Side-chain replacements in a minibinder designed against CheX

The target is the chemotaxis phosphatase CheX from Nocardioidaceae.

Target sequence: MTTTDTHLPVTKDVRDLLVGLLGKDVTLSPIGPLAPGPATPASVALYTDDSLQLRAVIACDLGFSARAAAALALMPPSSADAALEEGALDETLRDNLYEVLNIAASLFNVDDAPHVKLYDLHPAGPPLPPDVRVRTLTLGRREDLAVEIAGYGTGRLSIVLC

Starting binder sequence: SELTEEEKEEKKKQLRKMLTFLFELMLKTGGIYEELEEKVEDFKKFVSSDNLDDETFEKYFKIASEKLSDSQKKAYQYLFKRLFRMLKQ

Predicted complex (target, then binder):
């Protein structure tokens, strides 16, 4: 029986991707699980294989979502701060975050793993569909990271295998 | 409200690093990085030059994306082109 499985990226690979993609130094440290919900807005990226089976999700709290999106486009940190005050991402920040998470599929596309692509992105602000939220709360195969983006600030990033 | 000349130059340095990273990532994603690793230095020189022409940029994108799937090409091309336009400003 041949099995292929999606793997959690090593933390160094996550850091290296973010440093290179955002052009800013990034510090990662372990943290408790991000629990998206009404009091904790989060963006959730869904990654599917070629058979459209969900293989992984990445959950980004509002802090990471806004700050990574701003950094990608070399927008000032105040643009991210404004999104945090509003509790939601504007269209520009959503588009930028989509670009970050689209490229982040590369973290899963390693040898002996199924190829995945970004299937959908649920931006922080609006309520998450219940089935998406449940996926972000799944225990076990997950990596939960506090992220500091130099010049922009902190956020939380969770990678959850399905 | 206005970027100083120092801030503008720092932004350009950042854009060059980001473009170089994407060039390397495309080569690695396509499995041809070790084969074409010297092209990274050529690309670094190009993005640091006074002559940032679209034709040369497209040649580098073609090199970097040679072994990518169509969906991978679309993902990288959009971001790569956008960063290049920002660098030219």
């Amino acid at each position: 029986m041949t099995t292929t499985d999606t793997h959690l990226p090593v933390t160094k690979d996550v850091r290296d991707l973010l440093v290179g993609l955002l052009g800013k130094d990034v510090t990662l440290s372990p943290i408790g699980p991000l629990a998206p919900g009404p009091a904790t807005p989060a963006s959730v990226a869904l990654y599917t294989d070629d058979s459209l089976q969900l293989r992984a999700v990445i959950a980004c709290d509002l802090g990471f979502s806004a700050r990574a999106a701003a950094a990608l486009a070399l927008m000032p940190p105040s643009s991210a701060d404004a999104a945090l005050e509003e509790g939601a991402l504007d269209e520009t920040l959503r588009d930028n975050l989509y670009e970050v998470l689209n490229i982040a599929a590369s973290l899963f596309n390693v040898d002996d793993a199924p190829h995945v692509k970004l299937y959908d992105l649920h931006p922080a602000g609006p309520p998450l569909p219940p089935d998406v939220r449940v996926r972000t709360l799944t225990l076990g195969r997950r990596e939960d990271l506090a992220v500091e983006i130099a010049g922009y600030g902190t956020g939380r990033l969770s990678i959850v295998l399905c | 409200s206005e970027l100083t000349e120092e801030e503008k130059e720092e932004k350009k340095k950042q854009l060059r690093k980001m473009l170089t990273f994407l060039f390397e990532l495309m080569l690695k994603t396509g499995g041809i990085y070790e084969e074409l690793e010297e092209k990274v230095e050529d690309f670094k020189k190009f993005v640091s030059s006074d002559n940032l022409d679209d034709e040369t940029f497209e040649k580098y994108f073609k090199i970097a994306s040679e072994k990518l799937s169509d969906s991978q090409k679309k993902a990288y091309q959009y971001l790569f082109k956008r960063l290049f336009r920002m660098l030219k400003q």

All structures and binding outcomes described here are computed predictions, not experimental measurements.

1. The first candidate combines E66A and A75R and is predicted to be harmful relative to the starting design, which remains the baseline (the best design so far). Binder position 66 lies in a loop and makes no lasting target contact with either side chain. In helix 4, A75 only grazes target N102 and I103, whereas arginine rests against both and hydrogen-bonds to N102. These added contacts do not explain the setback, and either replacement could be responsible.

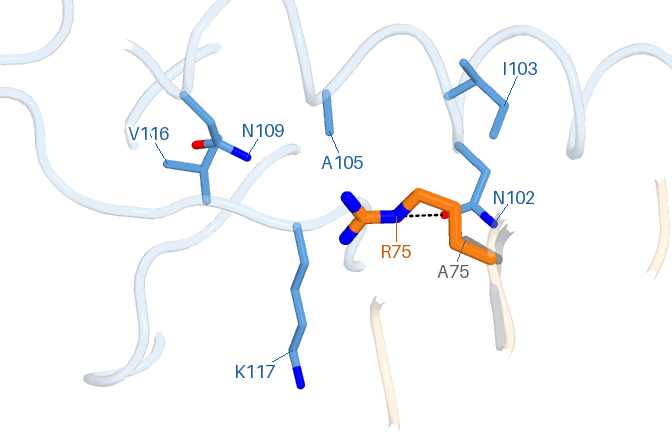
A75R near target N102 and I103, with the old side chain in gray, the new one in orange and target residues in blue. Here and below, any dashes link polar atoms that lie close in one sampled model; a bond that most other predictions lack is treated as absent in the text.

2. Together, Q14M and L25I, both in helix 1, are predicted to be very harmful. In the baseline, binder Q14 hydrogen-bonds to the backbone of target L22 and lies against G23 and L74, while binder L25 brushes target L17, I103 and S106. Methionine cannot donate that hydrogen bond, a possible cause, but the candidate cannot be placed reliably on the target, so its contacts are unknown.

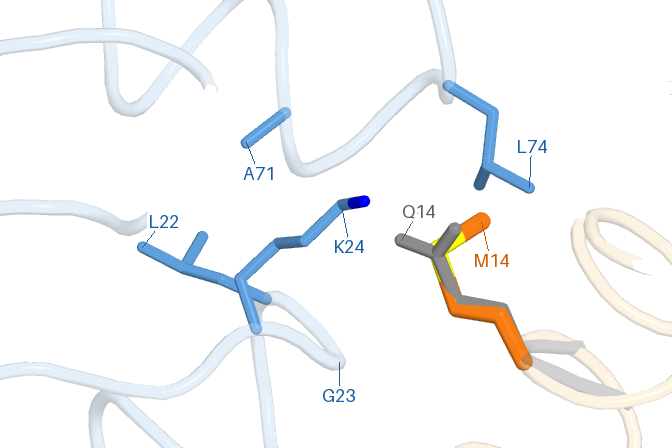
Q14M, with the candidate overlaid on the baseline pose, near target L22, G23 and L74.

3. K11G, in helix 1, is predicted to be strongly harmful. Binder K11 leans on target L74, which glycine scarcely reaches. The long hydrocarbon stem of lysine probably helps cover this leucine, and glycine may also loosen the helix.

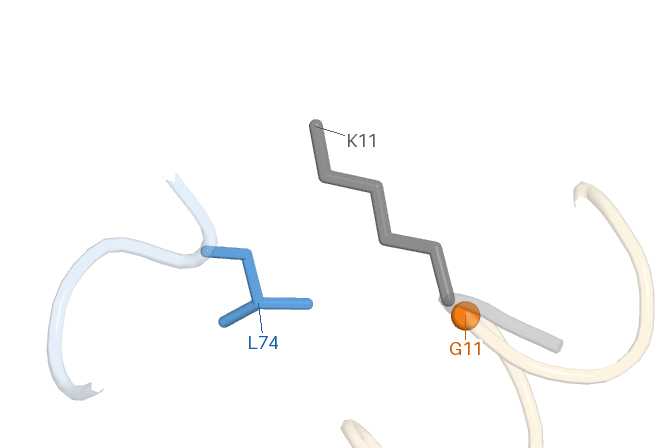
K11G beside target L74.

4. For Q14Y with Y78H, the prediction is harmful. Tyrosine at binder position 14 keeps contact with target L74 but gives up G23 and the backbone hydrogen bond to L22. Binder M18 also loses its hold on all three. In helix 4, H78 adds a hydrogen bond to target E99, and binder L79 and M86 pick up target E99 and A73, respectively. The losses along helix 1 may outweigh these gains, although the two replacements are not tested separately.

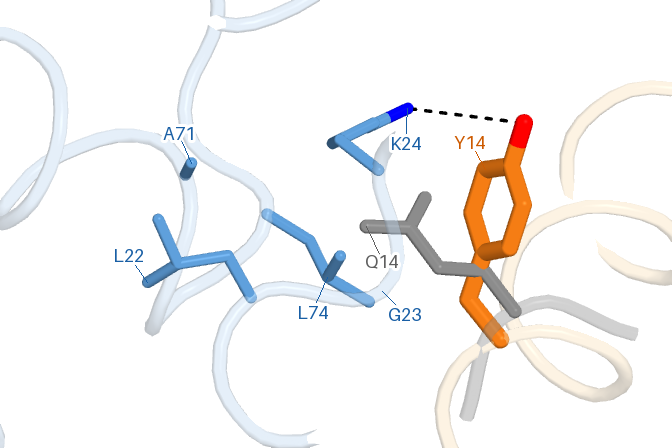
Q14Y near target L22, G23 and L74.

5. Y78G is predicted to be helpful and enters the baseline. Binder Y78 sits against target E99, while glycine has no persistent target contact. The contacts do not account for the benefit, though a bulky ring may be a poor neighbor for this charged carboxylate.

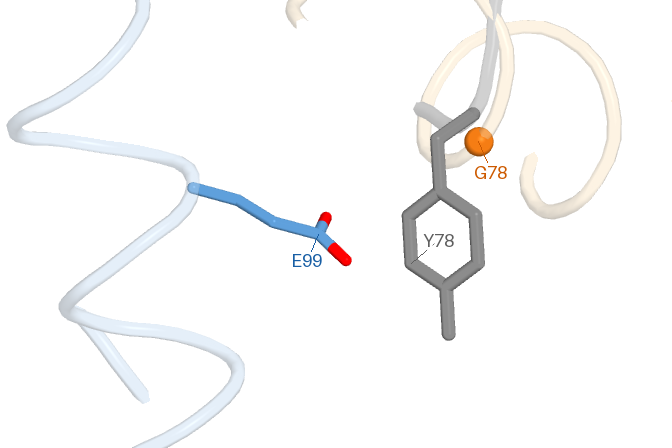
Y78G beside target E99.

6. Next comes R82L in helix 4, which is predicted to be severely harmful. Binder R82 forms a salt bridge with target E99, whereas leucine makes no lasting contact, and a new one between binder M86 and target A73 does not compensate. This site appears to call for a long side chain with a polar tip.

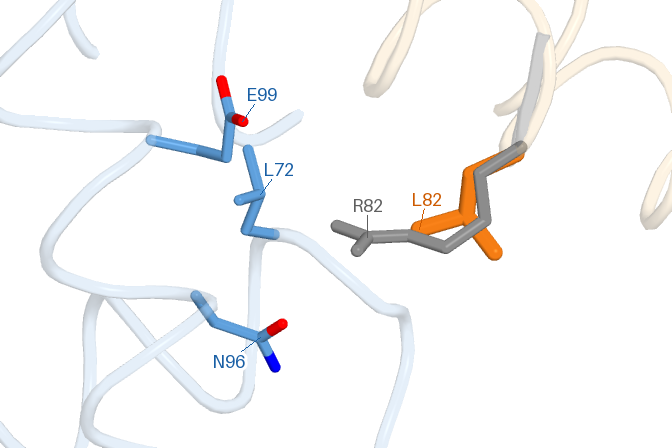
R82L near target L72, N96 and E99.

7. At the same position, R82Y is predicted to be harmful, though less so than leucine. The salt bridge to target E99 again disappears, but tyrosine rests on target A73 and hydrogen-bonds to its backbone. That alternative attachment may recover part of what arginine provides, and R82 stays.

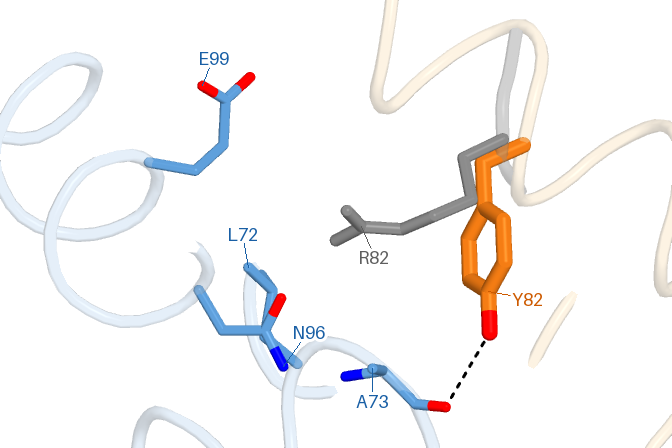
R82Y near target A73, N96 and E99.

8. The pairing of T29E and Y76F is predicted to be helpful, and both are carried forward. In helix 1, binder T29 has no stable target contact, but the longer glutamate reaches target S106. In helix 4, phenylalanine lies on target I103 as tyrosine does, without a hydroxyl that the nonpolar isoleucine cannot satisfy. Either change, or both, could supply the benefit.

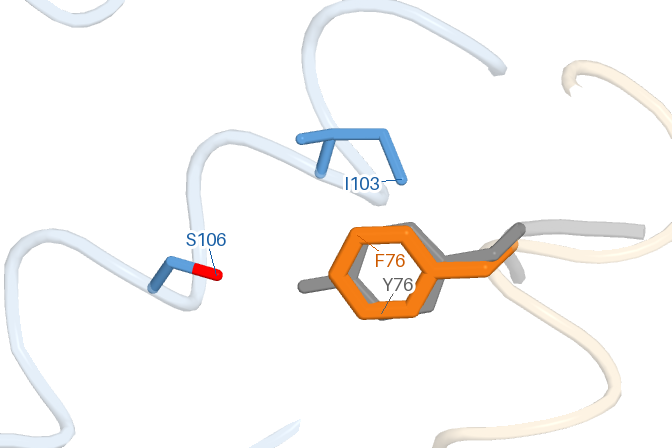
Y76F near target I103 and S106.

9. A75Q is predicted to be helpful and joins the baseline. Alanine only skims target E99, N102 and I103. Glutamine settles against N102, with hydrogen bonding that involves the backbones of both residues. Elsewhere, binder K11 gains a hydrogen bond to the backbone of target L74, binder M18 meets target L21, and binder L22 meets target I103. A neutral amide of this length seems to seat the wider interface more closely.

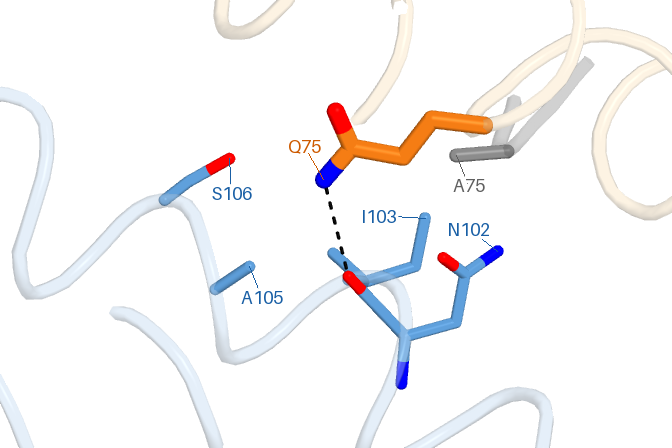
A75Q near target N102, I103, A105 and S106.

10. Replacing that glutamine, in Q75L, is predicted to be harmful. Leucine touches target N102 and I103 but loses the hydrogen bonds to N102. Binder K11 loses its bond to target L74, and binder L22 and L25 part from target I103 and S106, respectively. Although binder R82 regains its salt bridge with target E99, nonpolar contact at position 75 appears a poor substitute for the amide.

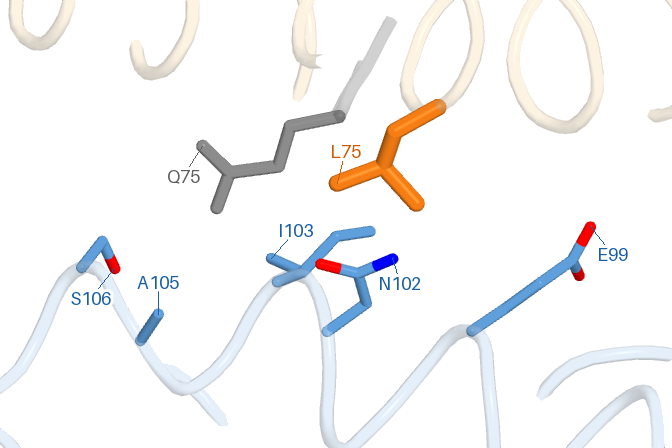
Q75L near target E99, N102 and I103.

11. Made together, L25H and S71V are predicted to be harmful. Histidine at binder position 25 contacts target I103 instead of S106, and valine in helix 4 loses the faint contact of binder S71 with target K117. Binder K11 and E29 lose their hydrogen bonds to target L74 and S106, and binder L22 leaves target I103. The histidine may displace its neighbors, but its effect is not isolated.

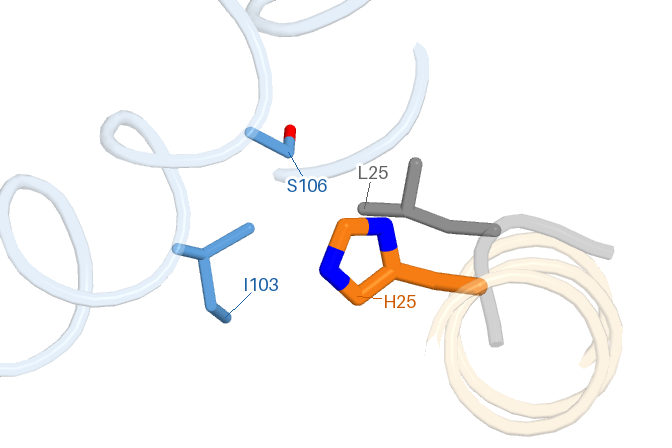
L25H near target I103 and S106.

12. E29F is predicted to be highly harmful. In the current baseline, binder E29 hydrogen-bonds to target S106, whereas phenylalanine can only lie against it. Binder L22, L25 and Q72 also separate from target I103, S106 and H115, respectively. The serine hydroxyl seems better served by a hydrogen-bond acceptor than by a large ring.

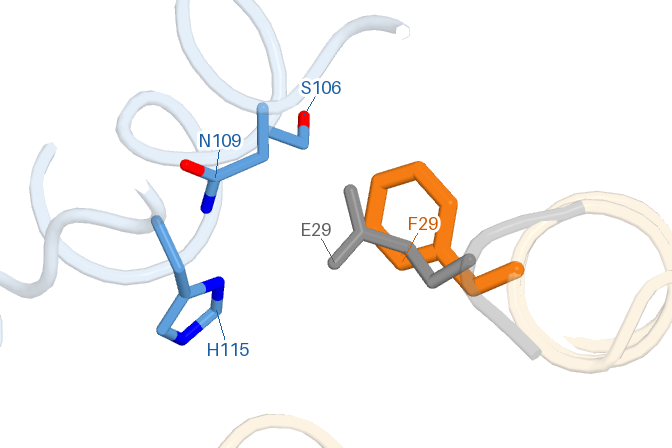
E29F near target S106, N109 and H115.

13. L22Q with L83I is predicted to be harmless, leaving the outcome essentially unchanged, and neither is adopted. Glutamine at binder position 22, in helix 1, drops the contact with target I103, while position 83, in helix 4, only grazes target L72 with either side chain. Binder K11 also loses its hydrogen bond to target L74. Both lost contacts may be dispensable, unless the replacements offset each other.

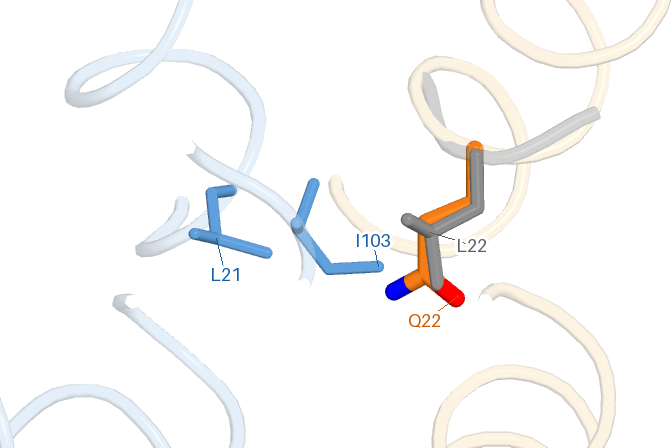
Binder L22Q near target L21 and I103.

14. The candidate carrying F21T and L79V is predicted to be very harmful. In helix 1, binder F21 spreads over target L17, G20 and L21, but threonine reaches only G20, hydrogen-bonding to its backbone. In helix 4, valine keeps target I103 but lacks the contact of binder L79 with target L72. Binder R82 also loses its hydrogen bond to target N96. Both replacements shrink nonpolar coverage, and either may contribute.

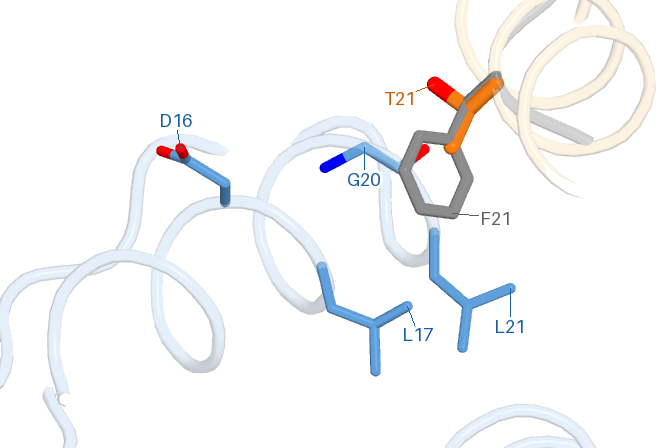
F21T near target L17, G20 and L21.

15. On its own, F21L is predicted to be strongly harmful. Leucine retains target G20 and L21 but misses L17, and binder M18, L25 and Q72 lose target G23, S106 and H115, respectively. Hydrophobicity alone thus seems insufficient. Target G20 has no side chain, so it plausibly leaves a shallow surface that suits a flat ring spanning the adjacent leucines.

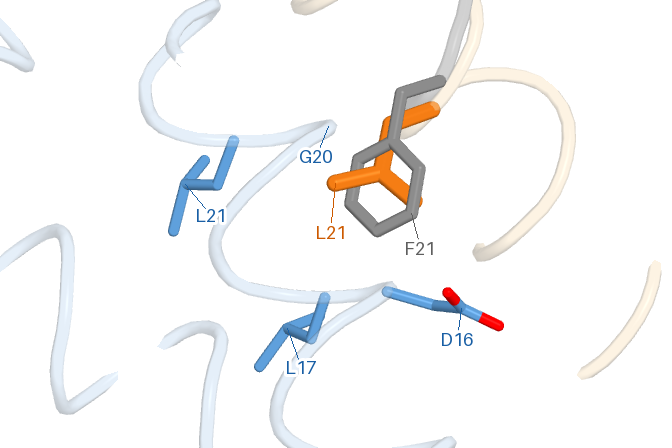
F21L near target L17, G20 and L21.

16. M18Y, in helix 1, is predicted to be severely harmful. Binder M18 nestles among target L21, L22, G23, L72 and L74. Tyrosine hydrogen-bonds to the backbones of target L22 and A71 but loses G23 and L72. Binder K11 and Q14 lose their bonds to the target backbone, and binder L79 leaves target L72, although binder E29 gains a bond to target N109. A rigid ring probably fits this hollow less well than flexible methionine.

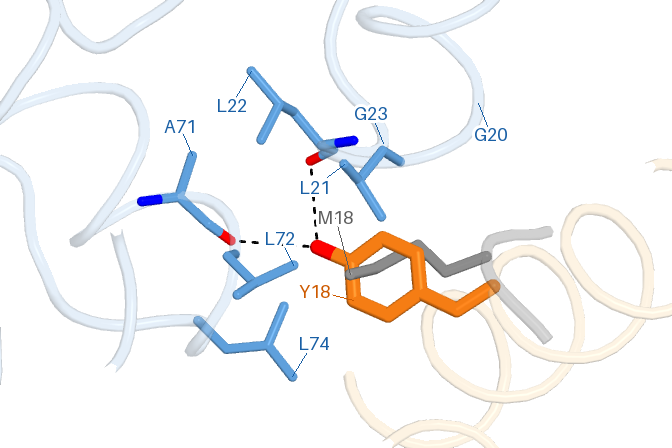
M18Y among target L21, L22, A71, L72 and L74.

17. Combining L15A and F76L is predicted to be harmful. Alanine in helix 1 hardly reaches target L74, which binder L15 covers, while leucine at position 76 still contacts target I103. Binder M18, L22 and L25 lose target L74, I103 and S106, respectively. Binder Q14 and Q75 gain hydrogen bonds to target A71 and N102, and binder L83 meets target L74. Poorer packing along helix 1 may explain the result, but neither replacement can be singled out.

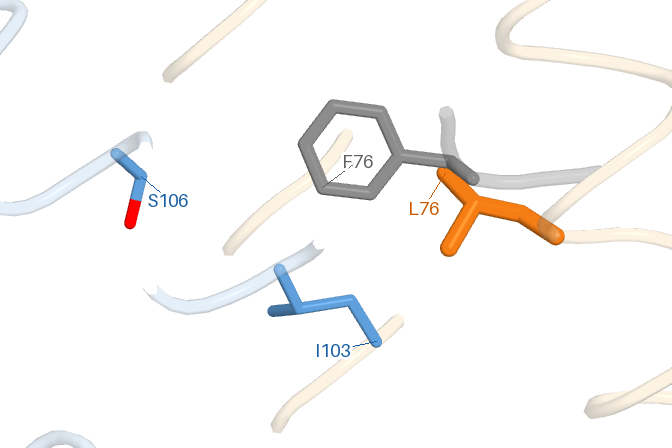
F76L near target I103 and S106.

18. F21N with R82K is predicted to be harmful. Asparagine hydrogen-bonds to the backbone of target G20 but gives up target L17 and L21, while lysine preserves the bond to target N96. Binder M18, L22 and L25 lose target L21, I103 and S106, respectively. Loss of the ring is the likelier cause, though the contacts do not explain why this pair suffers less than F21L alone.

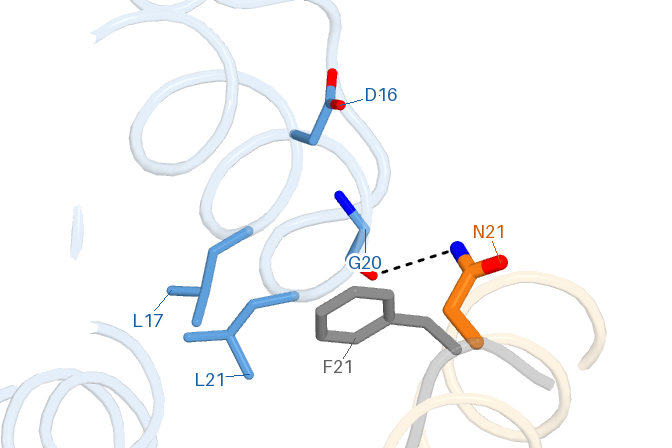
F21N near target L17, G20 and L21.

The best design overall is candidate 9, which carries T29E, A75Q, Y76F and Y78G. It is predicted to be a large improvement on the starting design, and its interface is modelled with confidence.

Final binder sequence: SELTEEEKEEKKKQLRKMLTFLFELMLKEGGIYEELEEKVEDFKKFVSSDNLDDETFEKYFKIASEKLSDSQKKQFQGLFKRLFRMLKQ

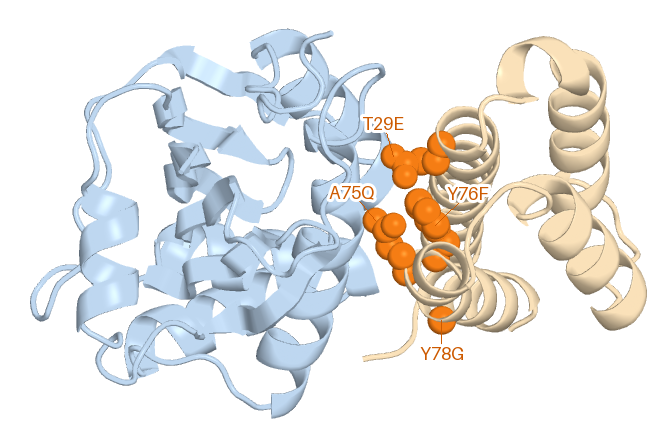
The final complex, with the target in pale blue, the binder in pale orange and side chains that differ from the start as orange spheres.

The predictions favor a binder that covers the target's exposed nonpolar residues using helices 1 and 4. The clearest preferences are for aromatic F21 across target L17, G20 and L21, flexible M18 among target L21, L22, L72 and L74, and long K11 against target L74. Binder L15 and M86 also cover target L74, binder F76 and L79 cover target I103, and L79 reaches target L72, although none of these four is tested alone.

Around this core, the predictions favor polar partners: binder Q75 for target N102, E29 for target S106, R82 for target N96 or E99, and, less certainly, Q14 for the backbone of target L22. Position 78 fares better as glycine than as tyrosine. The predictions argue against stripping the side chain at binder position 11, enlarging 18, removing the ring at 21, or making 29, 75 or 82 nonpolar. They also suggest that a new hydrogen bond seldom repays lost packing in the core.